A glutamate sits on one strand of this target, a phage tail assembly protein from Enterobacteriaceae, and our starting nanobody reaches for it with two arginines at once. Beside that knot of charge lies a patch of valines. Every structure and binding outcome here comes from prediction, with nothing measured in the lab.

Target sequence: MAQDYHHGVRVVEINEGKRGKTEIAEIVLRKPQSGALRGTRLQAIMDMDVGAMMTIIPRISTPALTAQEMAEMDPADLTALSVEVVTFLLKKSVLAGLPTA

Starting nanobody: QVQLVESGGGLVQAGGSLRLSCAASGITFEDYLMAWYRQDPGKQRALVARILDESQIRYDDSVKGRFTISRDNAKNTVHLQMNSLKPEDTAVYYCNARDIYRDIPYWGQGTQVTVSS

Co-folded model of the target and the binder:
């Protein structure tokens, strides 16, 4: 089972998302181009470093999350988004070699 | 100008089927997350199904196995095939388009679905 990263877009379900009075139920992440990675280290991203994720996710999300929203995010939601960020960076051949997960 | 036009609603007996269609214009269709929402009187609109592509489809639990969402990017349409309809499926159904780059939703005017016992 490979994720469909060929479209370069993932829709990620959020359990605790809010913006003011509005519930944010899903966040769209787009595959980052190299410029979106500026100011981070690739190894930190691959390690799911929280600081790196808080820098990158706002750049590639719809809605564009604020620094405060990232800081207040439920850790399980942050993990879900971070997994998709890492997955965007993996080559298709690496994804095809993984167990069905 | 963005327009979403729903069709296919109507009155049907329980156990019957309807196919809702939504024609989109004024957008680059493939850049939109397409969805169907329903609205009961006095309530906020609730997601029924949404589709980005064939591998990224989500259904509300109450409609899984009965409803199928699909999209045709060549025709700029999204459809909701509604099978095994129940009286509780009665609502106004809205087509929704959400830009994957901007947080701007667009809505159709809605189509009434009424399921009689």
């Amino acid at each position: 089972m490979a994720q469909d990263y060929h479209h370069g877009v993932r829709v990620v379900e959020i359990n605790e998302g809010k913006r003011g009075k509005t519930e944010i139920a899903e966040i769209v992440l787009r595959k980052p181009q190299s410029g979106a990675l500026r100011g981070t280290r690739l190894q930190a991203i691959m390690d799911m470093d929280v600081g790196a994720m808080m820098t990158i996710i706002p750049r590639i999300s719809t809605p564009a999350l604020t620094a405060q929203e990232m800081a207040e995010m439920d850790p399980a939601d942050l993990t879900a988004l971070s997994v998709e960020v890492v997955t965007f960076l993996l080559k298709k051949s690496v994804l095809a070699g993984l167990p069905t997960a | 100008q963005v327009q979403l036009v729903e069709s296919g609603g109507g009155l049907v007996q329980a156990g019957g089927s309807l196919r809702l269609s939504c024609a989109a214009s004024g957008i680059t269709f493939e850049d939109y997350l397409m969805a169907w929402y329903r609205q009961d009187p006095g309530k906020q609109r609730a997601l029924v199904a949404r589709i980005l592509d064939e591998s990224q489809i989500r259904y509300d639990d109450s409609v899984k196995g009965r409803f199928t969402i699909s999209r045709d990017n060549a025709k700029n349409t999204v459809h909701l095939q509604m099978n095994s309809l129940k009286p509780e499926d009665t609502a106004v159904y809205y087509c929704n388009a959400r830009d994957i780059y901007r947080d701007i939703p667009y809505w159709g005017q809605g189509t009434q679905v009424t399921v009689s016992s």

Residues are numbered sequentially along each chain, not by an antibody scheme. The glutamate is the target's Glu26, and its partners are the binder's Arg50 and Arg58 in CDR2. The starting design is our first lead.

## R98G and I100D

Predicted affinity decreases sharply with these CDR3 swaps, and the mutant has no reliable docking pose. In the current lead, Arg98 makes no steady contact, while Ile100 rests against the target's Val9 and Val28 and hydrogen-bonds through its backbone to Arg30 and Thr62. Aspartate would put a charge on those greasy valines, and glycine may loosen the loop.

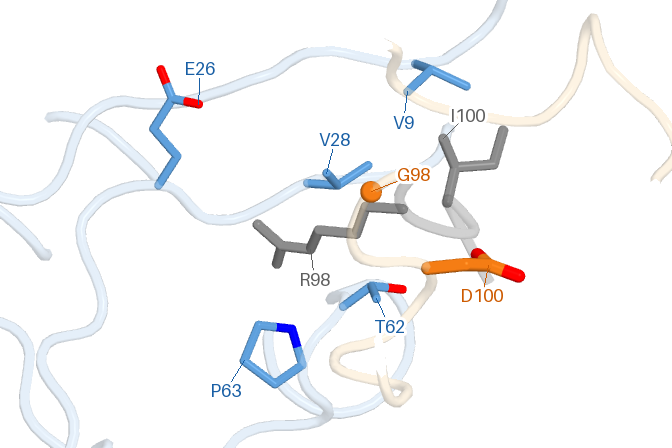
I100D and R98G laid onto the lead's pose near target Val9, Glu26 and Val28, with old side chains gray, new ones orange and target residues blue. Each close-up shows one of several predicted models, with close polar atoms joined by dashes; the description keeps to bonds found in a majority of the models.

## Q56N and R58S

This CDR2 pair is predicted to be strongly deleterious, leaving the binding mode uncertain. Gln56 normally hydrogen-bonds to the backbone of target Val9 and Val11 and leans on Arg10. Arg58 forms salt bridges with Glu13 and Glu26. Asparagine may be too short to reach the strand, and serine offers no charge.

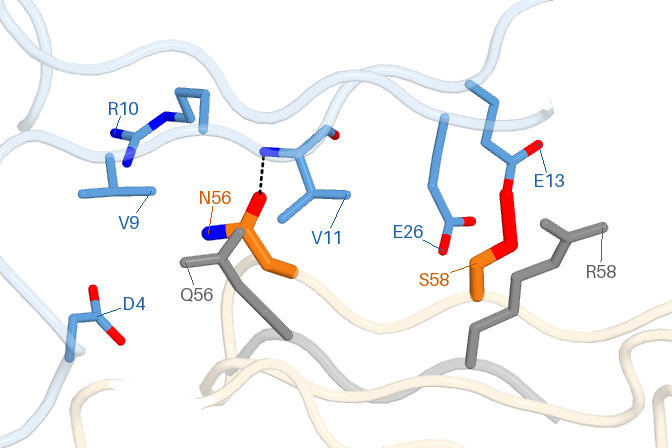
Q56N and R58S, with target Val9, Arg10, Val11, Glu13 and Glu26.

## Q56L and D103F

With one swap in CDR2 and one in CDR3, predicted affinity decreases. Leucine cannot make glutamine's hydrogen bonds and lies against target His6 instead, while the binder's Leu52 loses Val11. Phe103 touches target Pro63 as aspartate did. New links from Asp53 to target His6 and Arg98 to target Glu26 apparently do not compensate.

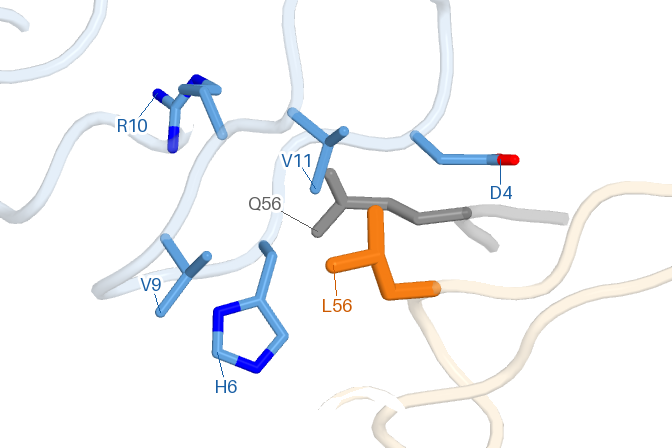
Q56L, with target His6, Val9, Arg10 and Val11.

## L52I and D53G

These CDR2 swaps bring a large decrease in predicted affinity, with no dependable pose. Leu52 covers target Val9 and Val11, and isoleucine, branching closer to the backbone, may fit them poorly. Removing Asp53 should ease repulsion from the target's nearby Asp4, but glycine could also make the turn floppy.

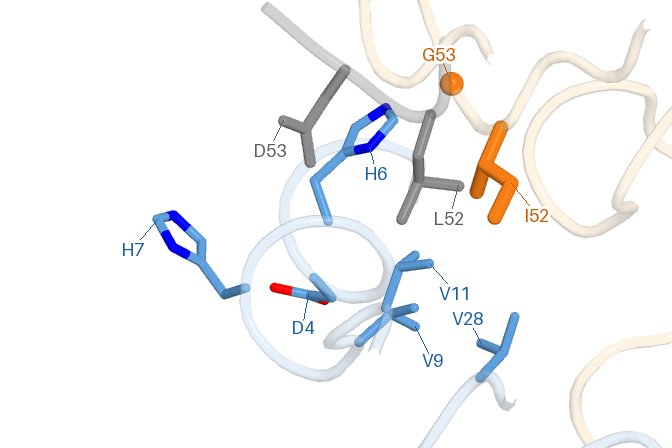
L52I and D53G, with target Asp4, His6, Val9 and Val11.

## D99E and Y101L

Changing these CDR3 residues is predicted to be highly deleterious, and the nanobody cannot be placed with confidence. Asp99 only grazes target Thr62. Tyr101 lies against target Arg30 and makes a backbone hydrogen bond to Thr62. Aromatic rings pair well with arginine, so losing this one is a plausible cost.

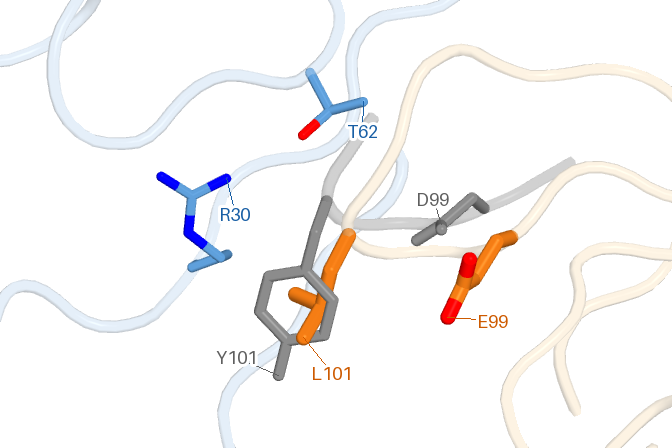
Y101L and D99E, with target Arg30 and Thr62.

## L33P and S55A

Predicted affinity decreases steeply for this mutant, whose pose is unresolved. Leu33 in CDR1 just brushes target Val11, Glu26 and Val28, but proline could distort the binder's own backbone. In CDR2, alanine lacks the hydroxyl that lets Ser55 hydrogen-bond to target Asp4.

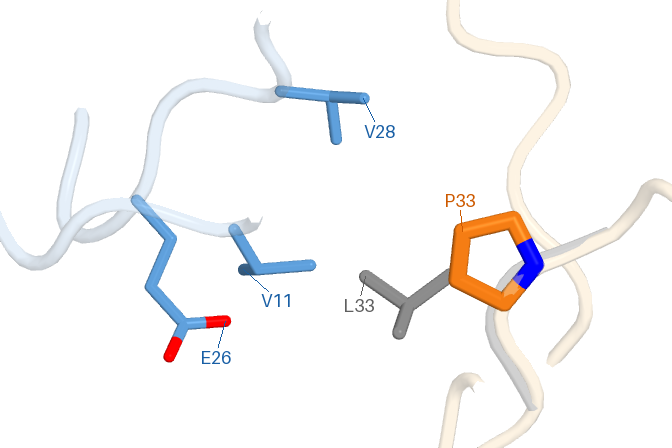
L33P laid onto the lead's pose, with target Val11, Glu26 and Val28.

## Q56D and I100L

Together these swaps are predicted to be severely deleterious, and no convincing complex emerges. Aspartate is shorter than Gln56 and cannot donate a hydrogen bond to the target's backbone. Leucine keeps position 100 hydrophobic but changes the shape presented to target Val9 and Val28.

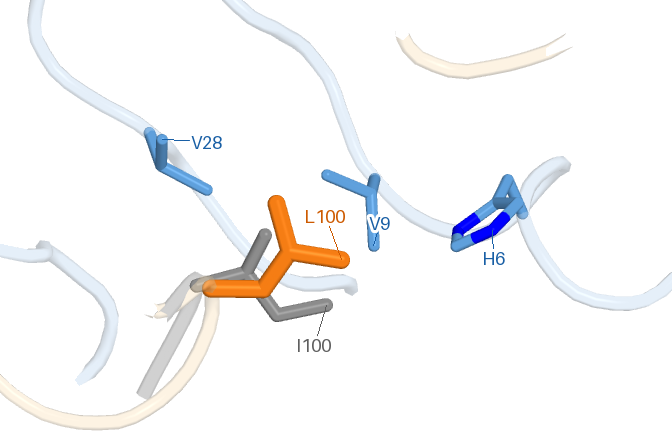
I100L, with target His6, Val9 and Val28.

## R50K and S55D

A large decrease in predicted affinity follows these CDR2 swaps, and the docking becomes unreliable. Arg50 rests on target Val11 while pairing with Glu26. Lysine keeps the charge but lacks arginine's flat, forked tip. Meanwhile, Asp55 would face target Asp4, probably turning a hydrogen bond into repulsion.

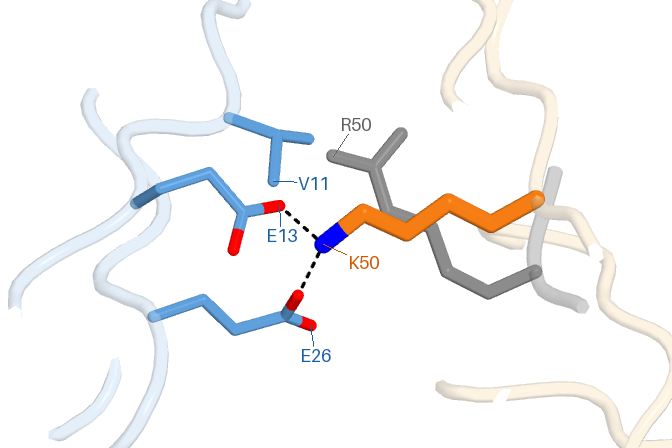
R50K, with target Val11, Glu13 and Glu26.

## R50G and Q56P

The predicted effect of this pair is strongly deleterious, again without a trustworthy pose. Glycine removes Arg50's salt bridge to target Glu26 and its cover over Val11. Proline cannot reproduce Gln56's bonds to the target strand and may bend CDR2.

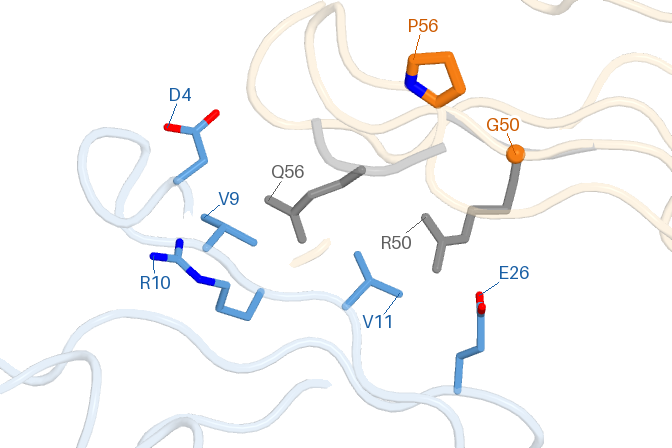
Q56P and R50G laid onto the lead's pose, with target Val9, Arg10, Val11 and Glu26.

## S55F and R58H

Predicted affinity decreases for this CDR2 mutant. Phe55 gives up the hydrogen bond to target Asp4 and finds no steady partner. His58 still touches and hydrogen-bonds to Glu13, but both of arginine's salt bridges vanish. Target Glu26 gains contact with the binder's Leu33 and a salt bridge from Arg98, seemingly too little in exchange.

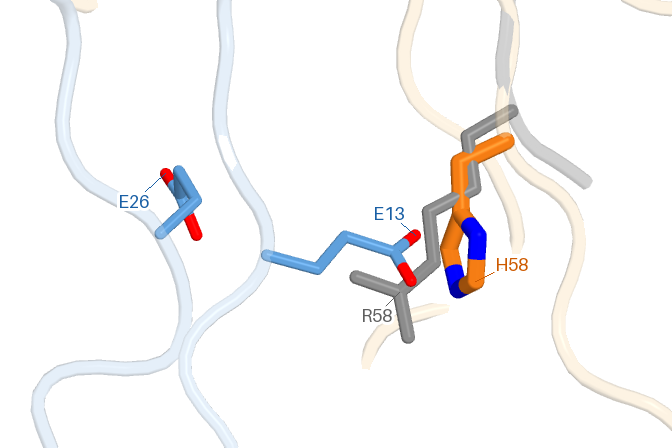
R58H, with target Glu13 and Glu26.

## E30Q and L33V

These CDR1 swaps are predicted to be beneficial, and the mutant becomes the current lead. The binder's Glu30 had no steady contact, whereas Gln30 brushes target His6. Val33 still grazes Val11 and Val28, but no longer Glu26.

The clearer changes lie elsewhere: Arg98 forms a salt bridge with target Glu26, Asp53 hydrogen-bonds to the backbone of His6, and Ser55 meets Tyr5. The smaller valine may let the interface settle, though this mutant cannot separate the two swaps.

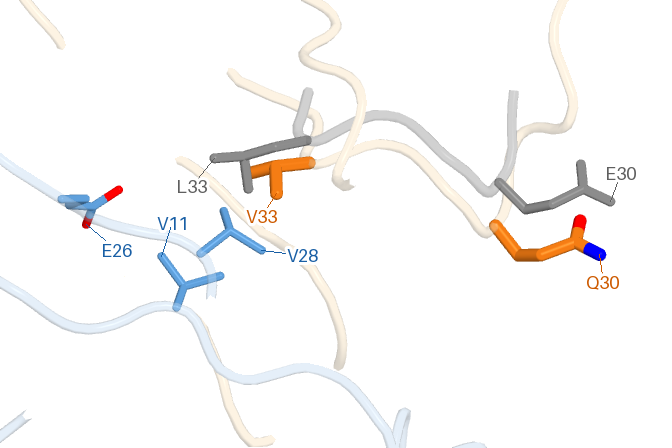
L33V and E30Q, with target Val11, Glu26 and Val28.

## Q30E and D99N

This combination is predicted to be neutral, so the current lead stays. The binder's residue 30 skims target His6 either way, and Asn99 touches Thr62 as lightly as aspartate did. Tolerating glutamate's return hints that Val33 mattered more in the previous mutant, unless D99N masks a cost.

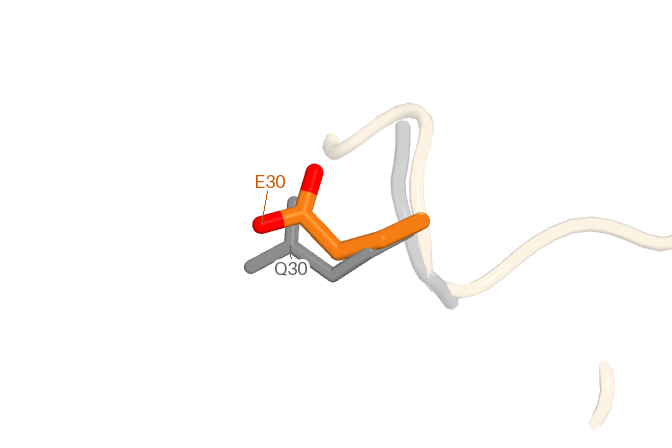
Q30E, with no target residue close enough to be drawn.

## I100L and Y101N

Swapping these CDR3 neighbors decreases predicted affinity. Leu100 preserves isoleucine's contacts with the target valines and its backbone hydrogen bonds. Asn101 hydrogen-bonds to target Arg30, but loses the ring's packing and the backbone bond to Thr62. The binder's Asp53 and Ser55 also slip away from target Tyr5. The missing ring looks the likelier cause, though it is not tested alone.

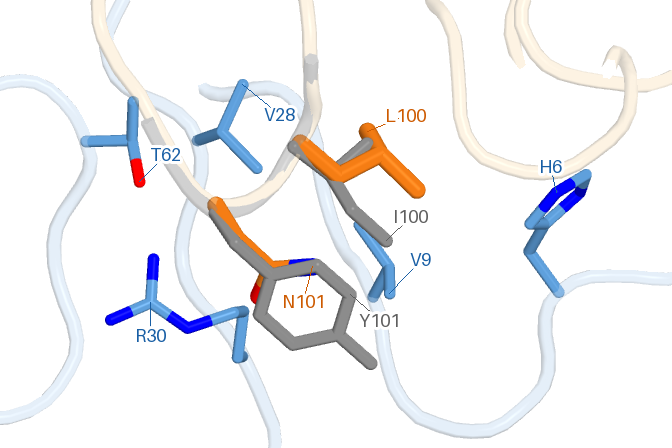
I100L and Y101N, with target Val9, Val28, Arg30 and Thr62.

## Q56E and R98Y

Here predicted affinity decreases dramatically, and no pose is well supported. Glutamate matches Gln56 in size but lacks the amide's hydrogen-bond donor, so it probably suits the target's backbone less well. Tyrosine removes the salt bridge that Arg98 now makes with target Glu26.

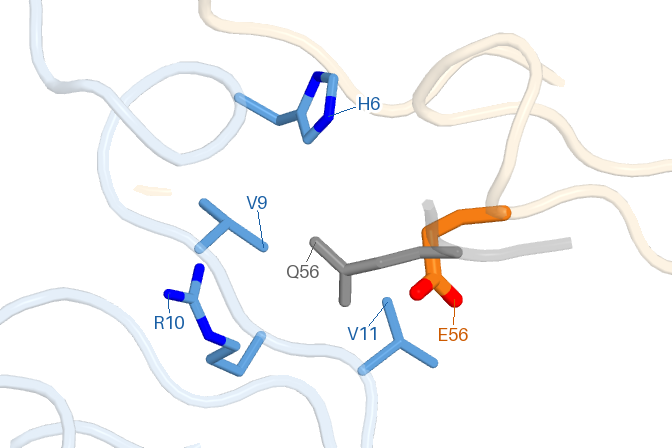
Q56E, with target His6, Val9, Arg10 and Val11.

## Q30F and D99N

Predicted affinity increases with this pair, and both swaps join the current lead. Where the binder's Gln30 only brushed target His6, Phe30 sits against Asp4 and His6 and adds a backbone hydrogen bond to His6. Asn99 remains at the fringe of Thr62. The neutral Q30E and D99N mutant differs only at position 30, which points to phenylalanine, probably because its ring offers the target loop a broad surface.

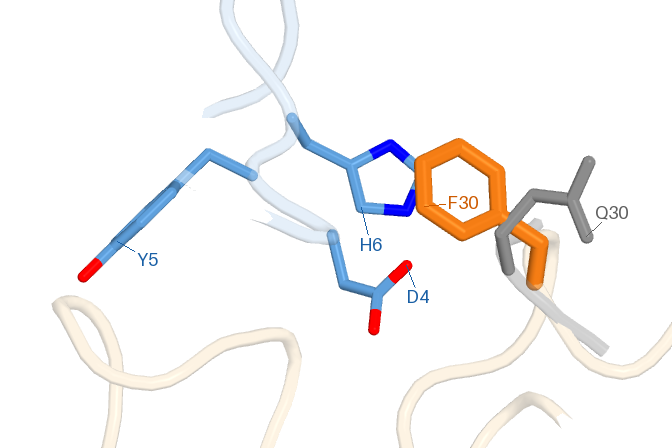
Q30F, with target Asp4, Tyr5 and His6.

## F30W and E54Y

These two aromatic swaps are predicted to be beneficial, and both are kept. Trp30 retains phenylalanine's contacts and extends them to target Tyr5. In CDR2, Glu54 rested against Tyr5, while Tyr54 only skims it. The larger ring at position 30 is a tempting explanation, but removing a negative charge near the target's Asp4 loop could also help.

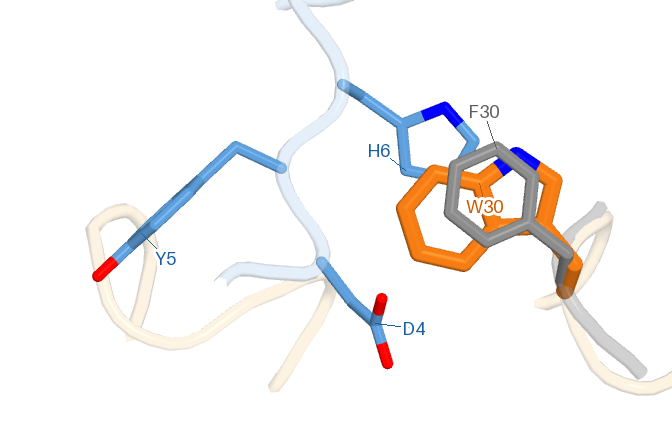
F30W, with target Asp4, Tyr5 and His6.

## What this target wants

The best design carries E30W, L33V, E54Y and D99N. Its predicted affinity is far higher than the starting nanobody's, and its interface is confidently modelled.

Final nanobody: QVQLVESGGGLVQAGGSLRLSCAASGITFWDYVMAWYRQDPGKQRALVARILDYSQIRYDDSVKGRFTISRDNAKNTVHLQMNSLKPEDTAVYYCNARNIYRDIPYWGQGTQVTVSS

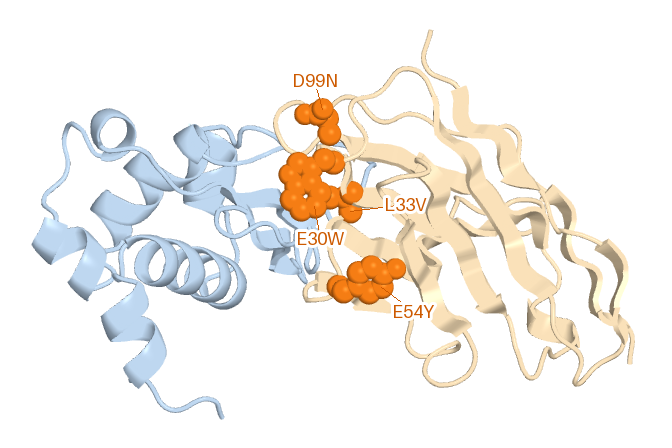
The final complex, with the target pale blue, the binder pale orange and side chains that differ from the start as orange spheres.

Because the swaps came in pairs, most single-position preferences are inferences. The predictions favor positive charge facing the target's glutamates: the binder's Arg50, Arg58 and Arg98 around Glu26, with Arg58 also reaching Glu13. The target's valine patch suits hydrophobic side chains, supplied by Leu52 and Ile100, with the small Val33 at its edge. Gln56 provides a long, neutral amide for the backbone of target Val9 and Val11, and every mutant replacing it lowers predicted affinity.

At the flanks, the predictions favor aromatic rings: Tyr101 against target Arg30, and phenylalanine or tryptophan at binder position 30 against the loop from Asp4 to His6, which Asp53 and Ser55 also touch. They argue against trading away the arginines or Gln56, placing acids on the valines or opposite Asp4, and putting glycine or proline into these binding loops.